How can a small helical protein grip a surface that mixes greasy and charged chemistry? The site here offers methionine, alanines and aromatic rings, interspersed with arginines, aspartates and asparagines. A binder must cover the nonpolar parts without depriving the polar groups of partners.

The target is a head-tail connector protein from Psychrobacter: MAWVTLEEVKHHLRYDDDANDATLTMFIAAADSAINRYIDKDTPATGHDDIKVAALMLVGYFDDNRNVDNTAPTNGNYLPQPVVALLYPYRTPVVT

The starting design is a 74-residue minibinder: SPEDVDVDEPDEVEAYIIELLDEGDPKEMARALKHLIERLKNSKNQSPEIKQALFVANVLLDIAEEELEEEQNN

Computed backbone of the complex, before any changes:
């Protein structure tokens, strides 16, 4: 499921040329995949402005983090807290 | 194949990550990401692009591993 476009990401991050398009495309694909795996699979494809904002934040998170191999998320904190807050309504809690 | 990816070339790494994201099975996703991460750590090219790809791969691995844990608990 694709939540954001390259043009939206470039506008959000204030890119005005094509030099970073390949890297941004990877960030978008990774953000979309991360979100789709985090939220319920039954989530409708449209009508979710908050999921779009979460995707933009996540792409920005990837774009801002260079040389950060020691800051990778661990122990269930894989996504920045603002992203989690936006996605929480779309996630069914695990019940045992 | 992860052996076919030139981990010294950022464009190839980025394209491989995009292709890898089509994998729906979190077990296979995690296996592929672990292999890619090990190769990226040993890349001769330690440019910002390679380091960002490594960061993204680690985030995706953590997500795939949590998905695996949830499947085992359901």
């Amino acid at each position: 499921m694709a939540w954001v476009t390259l043009e939206e990401v470039k506008h959000h991050l204030r890119y005005d040329d094509d030099a970073n398009d390949a890297t941004l495309t990877m960030f978008i694909a990774a953000a979309d995949s991360a979100i789709n795996r985090y939220i319920d699979k039954d989530t409708p494809a449209t009508g979710h402005d908050d999921i779009k904002v979460a995707a933009l934040m996540l792409v920005g998170y990837f774009d801002d983090n260079r040389n950060v191999d020691n800051t990778a998320p661990t122990n269930g904190n894989y996504l920045p807290q603002p992203v989690v807050a936006l996605l929480y309504p779309y996630r069914t809690p695990v019940v045992t | 194949s992860p052996e076919d990816v030139d981990v010294d070339e950022p464009d190839e790494v980025e394209a491989y990550i995009i292709e890898l994201l089509d994998e729906g099975d979190p077990k296979e996703m995690a296996r592929a990401l672990k292999h890619l991460i090990e190769r990226l750590k040993n890349s001769k090219n330690q440019s910002p692009e390679i380091k960002q790809a490594l960061f993204v791969a680690n985030v995706l691995l953590d997500i795939a591993e949590e998905e695996l844990e949830e499947e085992q608990n359901n």

Every structure and every effect on binding described here comes from computation, not measurement. At the start, the binder's helix 1 lies against target Met26, while its helix 3 runs from target Phe27 past Phe62 to Tyr78 and Arg91. Each round changes the binder and is compared with the template, the best design so far.

Q: Round 1 pairs Asp62→Ala with Ile63→Met in helix 3. What happens?

A: Predicted affinity is higher, and both changes enter the template. Binder position 62 still rests on target Tyr78, and position 63 still meets target Ala34, Arg37 and Tyr78. Binder Val56 also gains target Met26. Removing a charge beside a ring may help, as may methionine's flexibility, but neither change is tested alone.

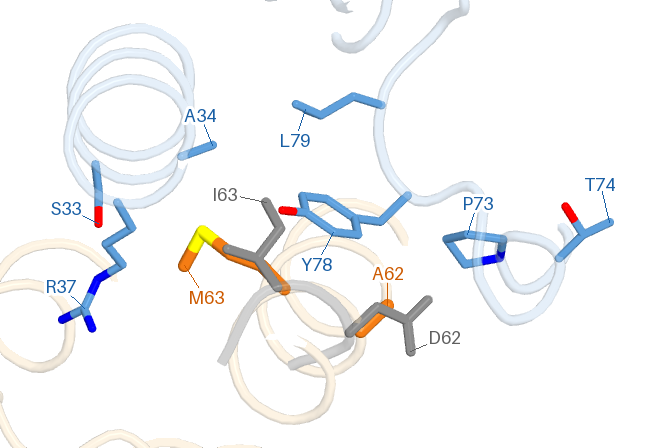
Ile63→Met and Asp62→Ala near target Ala34, Arg37 and Tyr78, with old side chains gray, new ones orange and target residues blue. Dashes in these pictures mark polar contacts in a single prediction; the text goes by what most predictions agree on, which may be fewer bonds.

Q: What does Glu70→Gln, in helix 3, do in round 2?

A: Predicted affinity is about the same, so the template stands. The glutamate forms a salt bridge with target Arg91, whereas the neutral amide only grazes it. That bridge apparently contributes little.

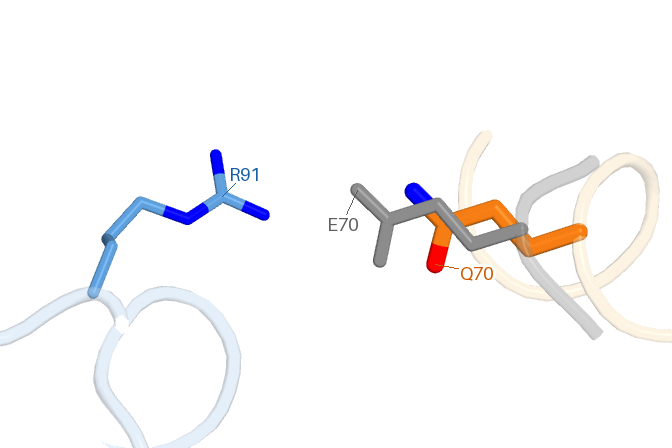
Glu70→Gln beside target Arg91.

Q: Round 3 tries Glu67→Trp in helix 3. How does it fare?

A: It leaves predicted affinity essentially unchanged and is not kept. A salt bridge to target Arg37 gives way to packing against the same arginine, and binder Glu23 loses its backbone hydrogen bond there. The new packing may offset the lost polar contacts.

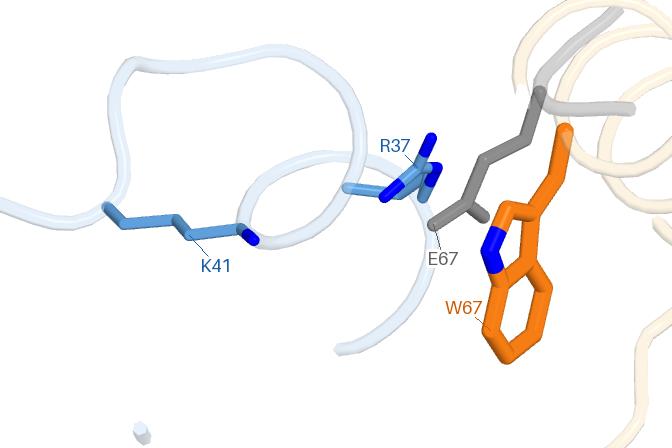
Glu67→Trp with target Arg37 and Lys41.

Q: Round 4 combines Met29→Gln in helix 2 with Gln52→Trp in helix 3. What follows?

A: Predicted affinity is far lower, and the template stays. Binder position 29 trades packing on target Arg37 for a hydrogen bond, while binder Glu23 loses its bond to that arginine. Trp52 keeps target Phe27 and Arg66, adds Thr23 and a bond to the Arg66 backbone, and leaves Asn65. A bulky ring may suit this partly polar spot poorly, though either change could be responsible.

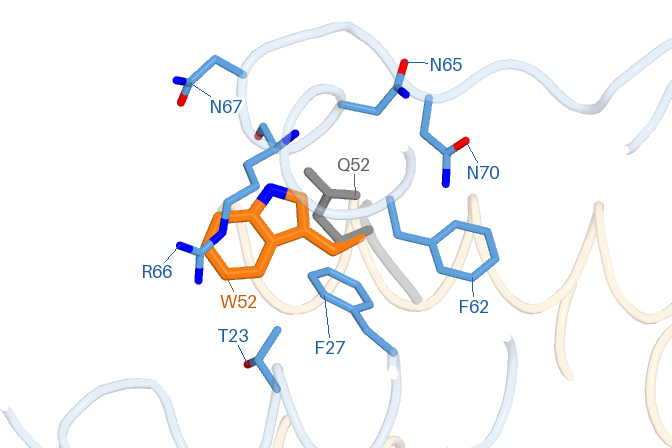
Gln52→Trp among target Thr23, Phe27, Asn65 and Arg66.

Q: In round 5, what comes of Asn58→Asp in helix 3?

A: There is no appreciable shift in predicted affinity, and Asn58 stays. The asparagine lies against target Pro73, while the aspartate just brushes target Ala72. This loop contact seems dispensable.

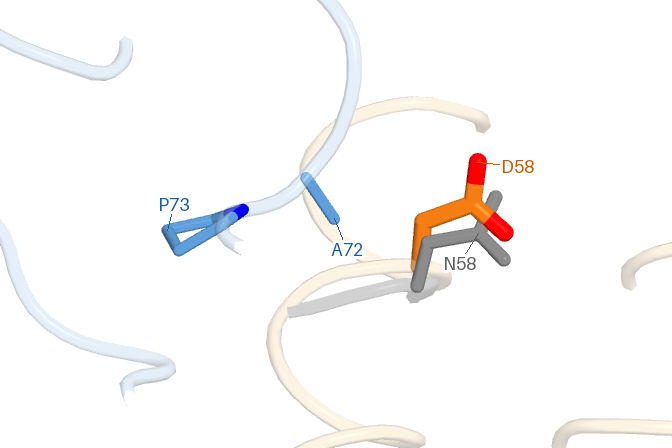
Asn58→Asp near target Ala72 and Pro73.

Q: Round 6 makes Asn74→Phe at the binder's C-terminal tail. What is the effect?

A: Predicted affinity holds level, as does the template. Neither side chain makes lasting contact with the target, so the ring has nothing to pack against.

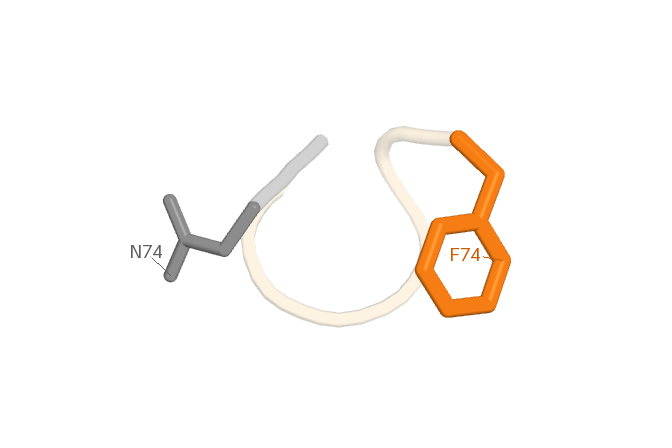
Asn74→Phe, with the old binder laid onto the new pose and no target residue close enough to draw.

Q: How do Glu14→Trp and Ile18→Val, both in helix 1, fare in round 7?

A: The pair gives much lower predicted affinity and is dropped. Glu14 hydrogen-bonds to target Thr23 and packs on Thr23 and Met26, whereas tryptophan meets Met26 and Phe27 without that bond. Ile18 covers target Thr25 and Met26, but the shorter valine scarcely reaches Met26. Binder Ile17 and Val56 also lose that methionine, although binder Phe55 gains target Val68. Together the changes probably loosen the packing around Met26.

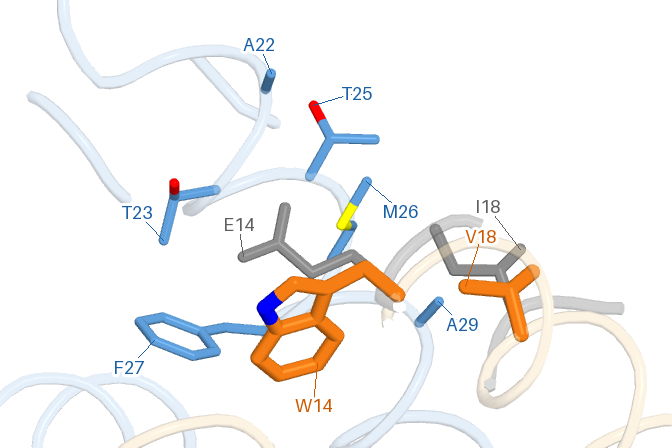
Glu14→Trp and Ile18→Val around target Thr23, Thr25, Met26 and Phe27.

Q: Round 8 lengthens a helix 1 side chain with Asp11→Glu. Does it matter?

A: Predicted affinity barely moves, and the change is set aside. Glutamate settles on target Ala22, which aspartate only skims, but so small a contact seems to add little.

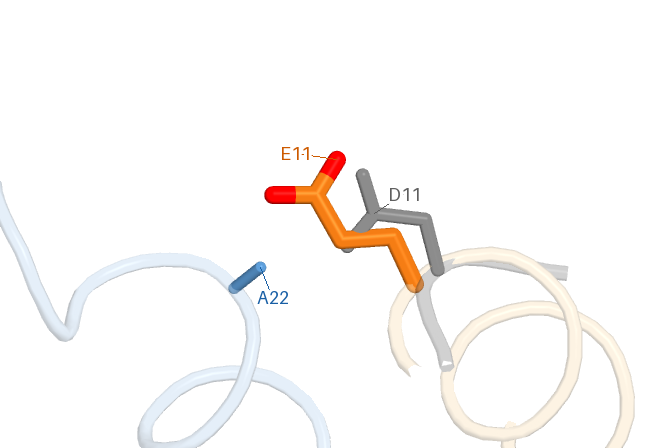
Asp11→Glu beside target Ala22.

Q: What results from Val59→Phe, in the middle of helix 3, in round 9?

A: The result is higher predicted affinity, and Phe59 joins the template. Valine touches target Phe62 and Pro73. Phenylalanine keeps Phe62 and reaches target Ala34, Leu58, Tyr61, Tyr78 and Leu79, suggesting that it fills a hydrophobic pocket valine leaves largely empty. Elsewhere, binder Ala53 gains target Met26 and binder Ala62 slips off target Tyr78.

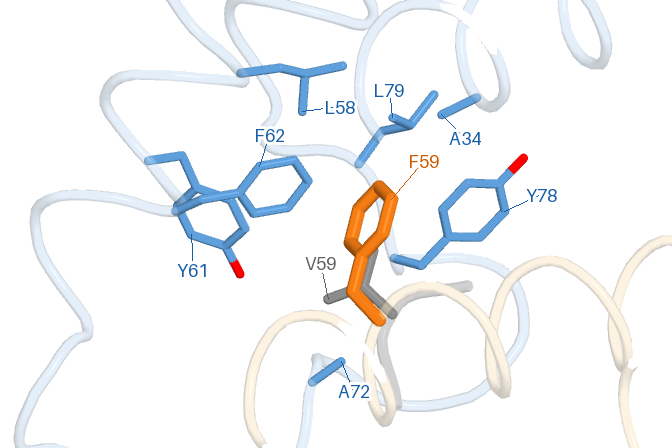
Val59→Phe among target Ala34, Leu58, Tyr61, Phe62, Tyr78 and Leu79.

Q: Round 10 revisits Asn58→Asp, now with Ala62→Ser. What happens?

A: Predicted affinity is comparable to the template's, and neither change is kept. Binder position 58 loses its faint touch on target Ala72. Ser62 packs on target Tyr78, where alanine only skirts Ala72, Pro73 and Tyr78. Both positions appear to tolerate small polar residues.

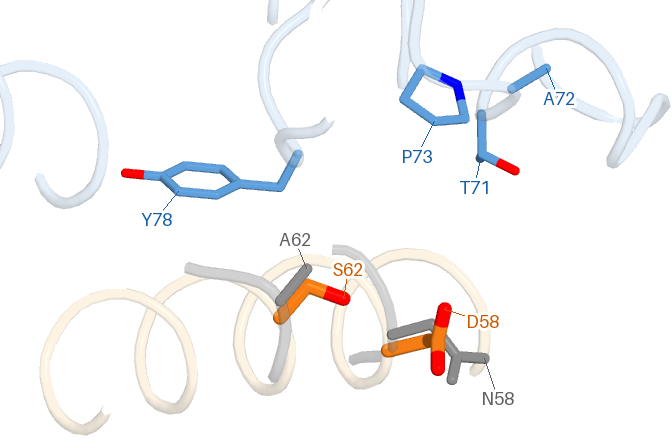
Ala62→Ser and Asn58→Asp near target Ala72, Pro73 and Tyr78.

Q: And Asp11→Ile in round 11?

A: Predicted affinity is much as before, so Asp11 remains. Like aspartate, isoleucine hardly meets target Ala22, leaving its hydrophobic surface little to bury.

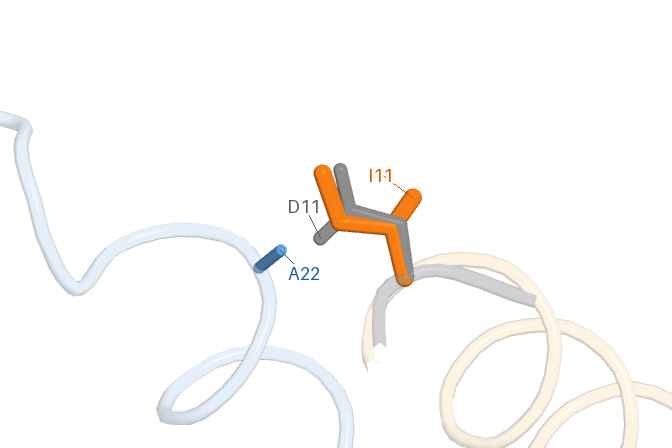
Asp11→Ile next to target Ala22.

Q: Round 12 joins Asp11→Tyr to Met63→Asn. What is the outcome?

A: Predicted affinity comes out lower, and the template is retained. Tyr11 rests on target Ala22, which aspartate only grazes. Asn63 hydrogen-bonds to target Arg37 but gives up methionine's packing on target Ala34, Arg37 and Tyr78, and binder Glu23 loses its bond to Arg37. Since position 11 tolerates other changes, the lost packing is the likelier cause, though it is not isolated.

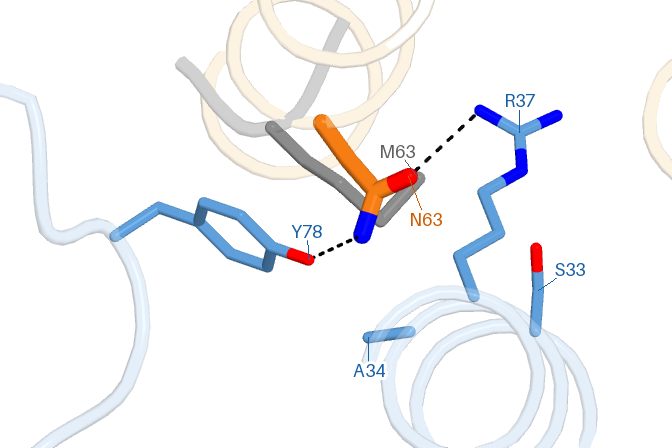
Met63→Asn with target Ala34, Arg37 and Tyr78.

Q: What does Ala15→Leu, in helix 1, do in round 13?

A: It makes no real difference to predicted affinity and is not adopted. Neither residue stays in contact with the target, so the extra bulk probably goes unused.

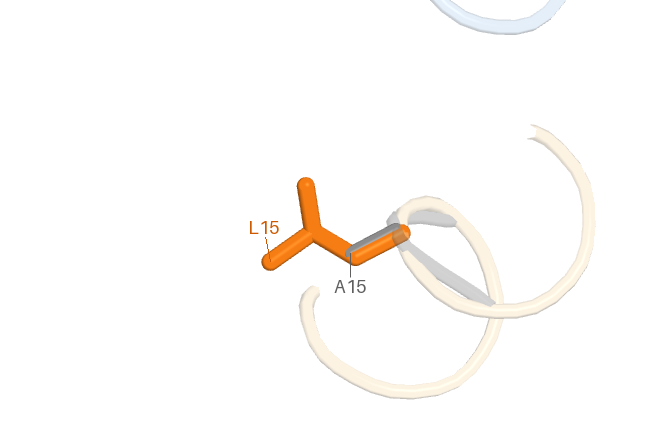
Ala15→Leu, with no target residue near enough to draw.

Q: Round 14 introduces a positive charge with Gln52→Lys. How does it fare?

A: Predicted affinity is higher, and Lys52 is carried forward. Like glutamine, lysine packs on target Phe27 and bonds to the backbone of target Asp63. It leaves target Arg66 but adds a salt bridge to Asp63 and a hydrogen bond to target Asn65. Nearby, binder Phe55 shifts from target Asn65 to Asn67. Lysine plausibly suits this spot because its slender carbon chain lies along the ring while its charged tip finds polar partners.

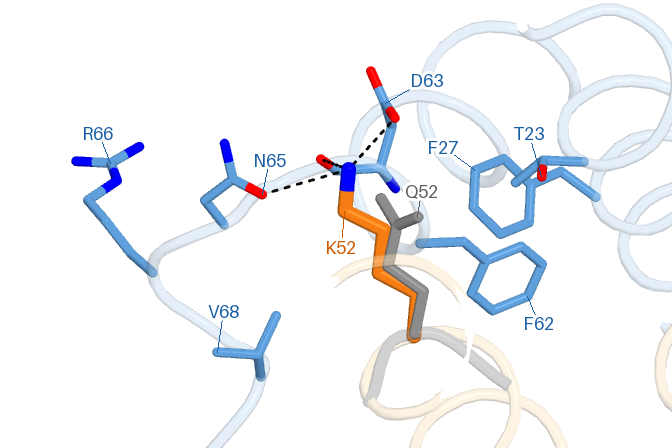
Gln52→Lys among target Phe27, Asp63, Asn65 and Arg66.

Q: Round 15 changes the neighboring residue with Lys51→Arg. What follows?

A: Predicted affinity is similar, and the template keeps Lys51. Both side chains lie against target Val68, so swapping the charged tip appears to matter little.

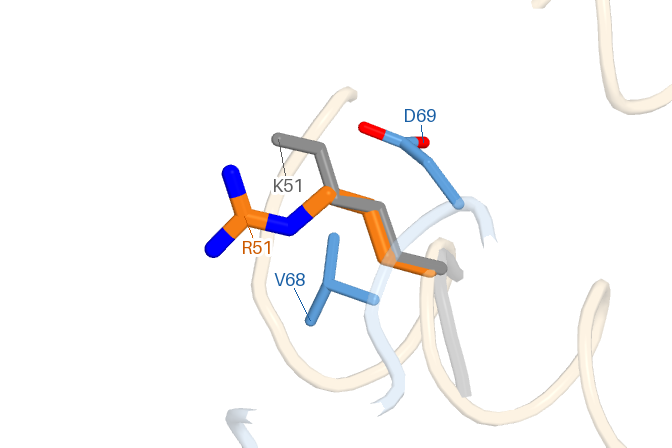
Lys51→Arg near target Val68 and Asp69.

Q: What happens with Met63→Trp in round 16?

A: Predicted affinity is sharply lower, and Met63 stays. Tryptophan retains target Ala34, Arg37 and Tyr78 and adds Tyr38. However, binder Asn58 loses target Thr71, binder Phe59 loses target Tyr61, and binder Glu66 loses its bond to the backbone of target Gly76. The rigid ring may be too large, unseating helix 3, and a contact gained between binder Ala53 and target Met26 does not compensate.

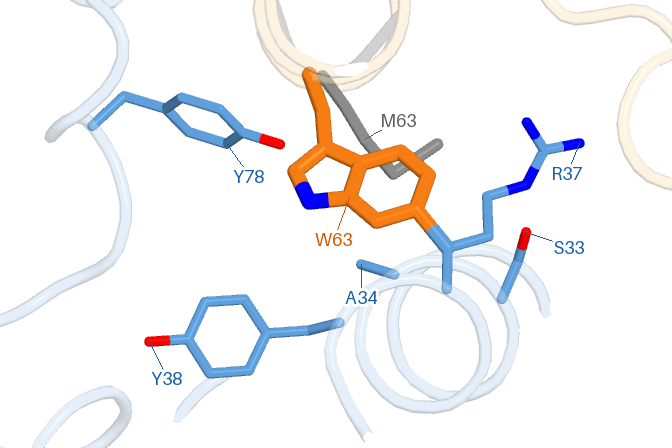
Met63→Trp against target Ala34, Arg37, Tyr38 and Tyr78.

Q: Round 17 pairs Met29→Glu with Glu49→Tyr in helix 3. What results?

A: The pair has lower predicted affinity and is discarded. Glu29 forms a salt bridge with target Arg37, which methionine now only brushes. Position 49 stays marginal, skimming target Thr23 and, as tyrosine, Met26 too. Binder Glu14 moves from target Thr23 to Ala22 and Thr25, losing its hydrogen bond, and binder Ile18 leaves Thr25. This rearrangement of helix 1 may outweigh the new bridge, but the contacts do not show which change causes it.

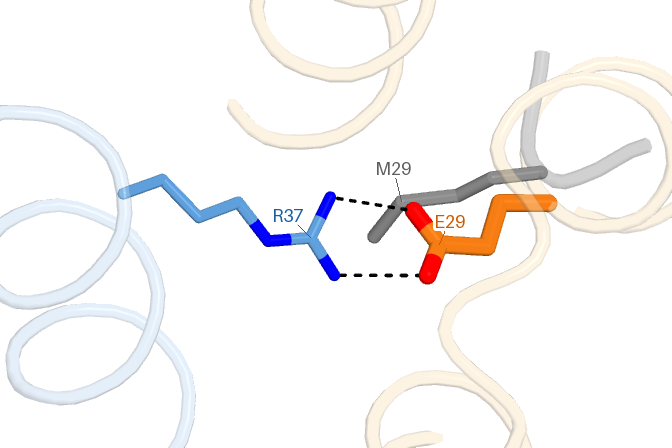
Met29→Glu beside target Arg37.

Q: In round 18, what comes of Glu14→Asp with Phe55→Pro in helix 3?

A: Predicted affinity is far lower, so the template is unchanged. The shorter Asp14 keeps target Met26 but loses Thr23 and its hydrogen bond. Phe55 packs on target Tyr61, Phe62, Asn67 and Asn70, while proline merely grazes Asn65 and Asn67. Binder Lys51 also loses target Val68, and binder Lys52 loses its bond to the target Asp63 backbone. Proline removes an aromatic ring and may distort the helix, though Asp14 could share the blame.

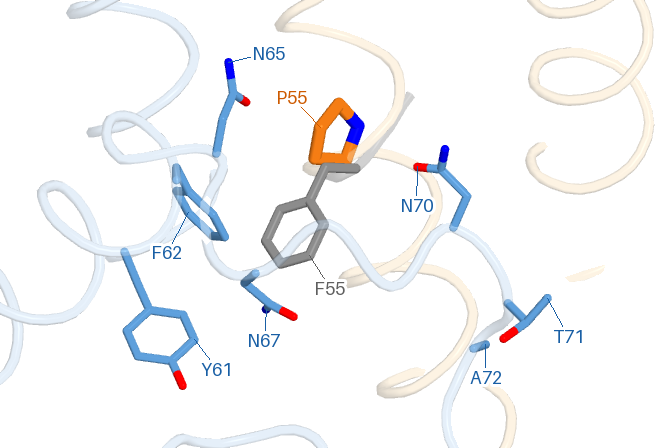
Phe55→Pro near target Tyr61, Phe62, Asn65, Asn67 and Asn70.

The best design overall carries Gln52→Lys, Val59→Phe, Asp62→Ala and Ile63→Met. Its interface is modelled with confidence, and its predicted affinity is far higher than that of the starting design.

Its sequence is: SPEDVDVDEPDEVEAYIIELLDEGDPKEMARALKHLIERLKNSKNQSPEIKKALFVANFLLAMAEEELEEEQNN

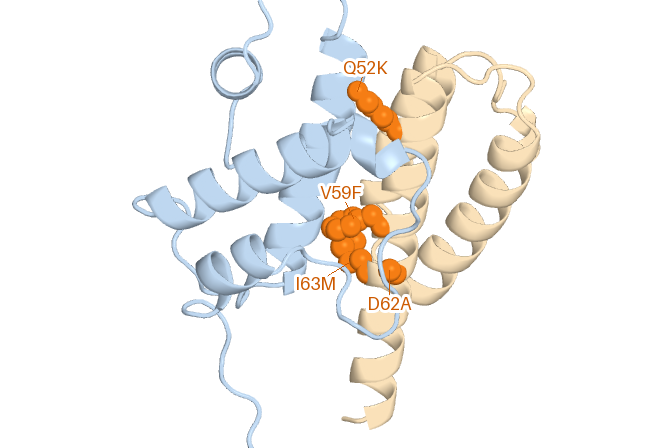
The final complex, with the target pale blue, the binder pale orange and the side chains that differ from the start as orange spheres.

What, then, does this target want? The predictions favor a binder whose helix 3 presents a hydrophobic face, with phenylalanine at position 59 in the pocket around target Leu58, Tyr61, Phe62 and Leu79, flanked by binder Phe55 and Val56. At binder position 63 they favor a medium-sized nonpolar chain such as methionine, against target Ala34, Arg37 and Tyr78, with a small residue at position 62. At binder position 52 they favor lysine, spanning target Phe27, Asp63 and Asn65. On helix 1 they support keeping Glu14 bonded to target Thr23, and Ile17 and Ile18 on target Met26, although the evidence there comes from paired changes.

The predictions disfavor tryptophan at binder position 63 and, less certainly, asparagine there, tryptophan at 52, proline at 55 and polar replacements for Met29. They are largely indifferent to the single changes tried at binder positions 11, 15, 51, 58, 67, 70 and 74. Above all, they favor side chains sized to the hydrophobic surface, with polar contacts added only where that packing survives.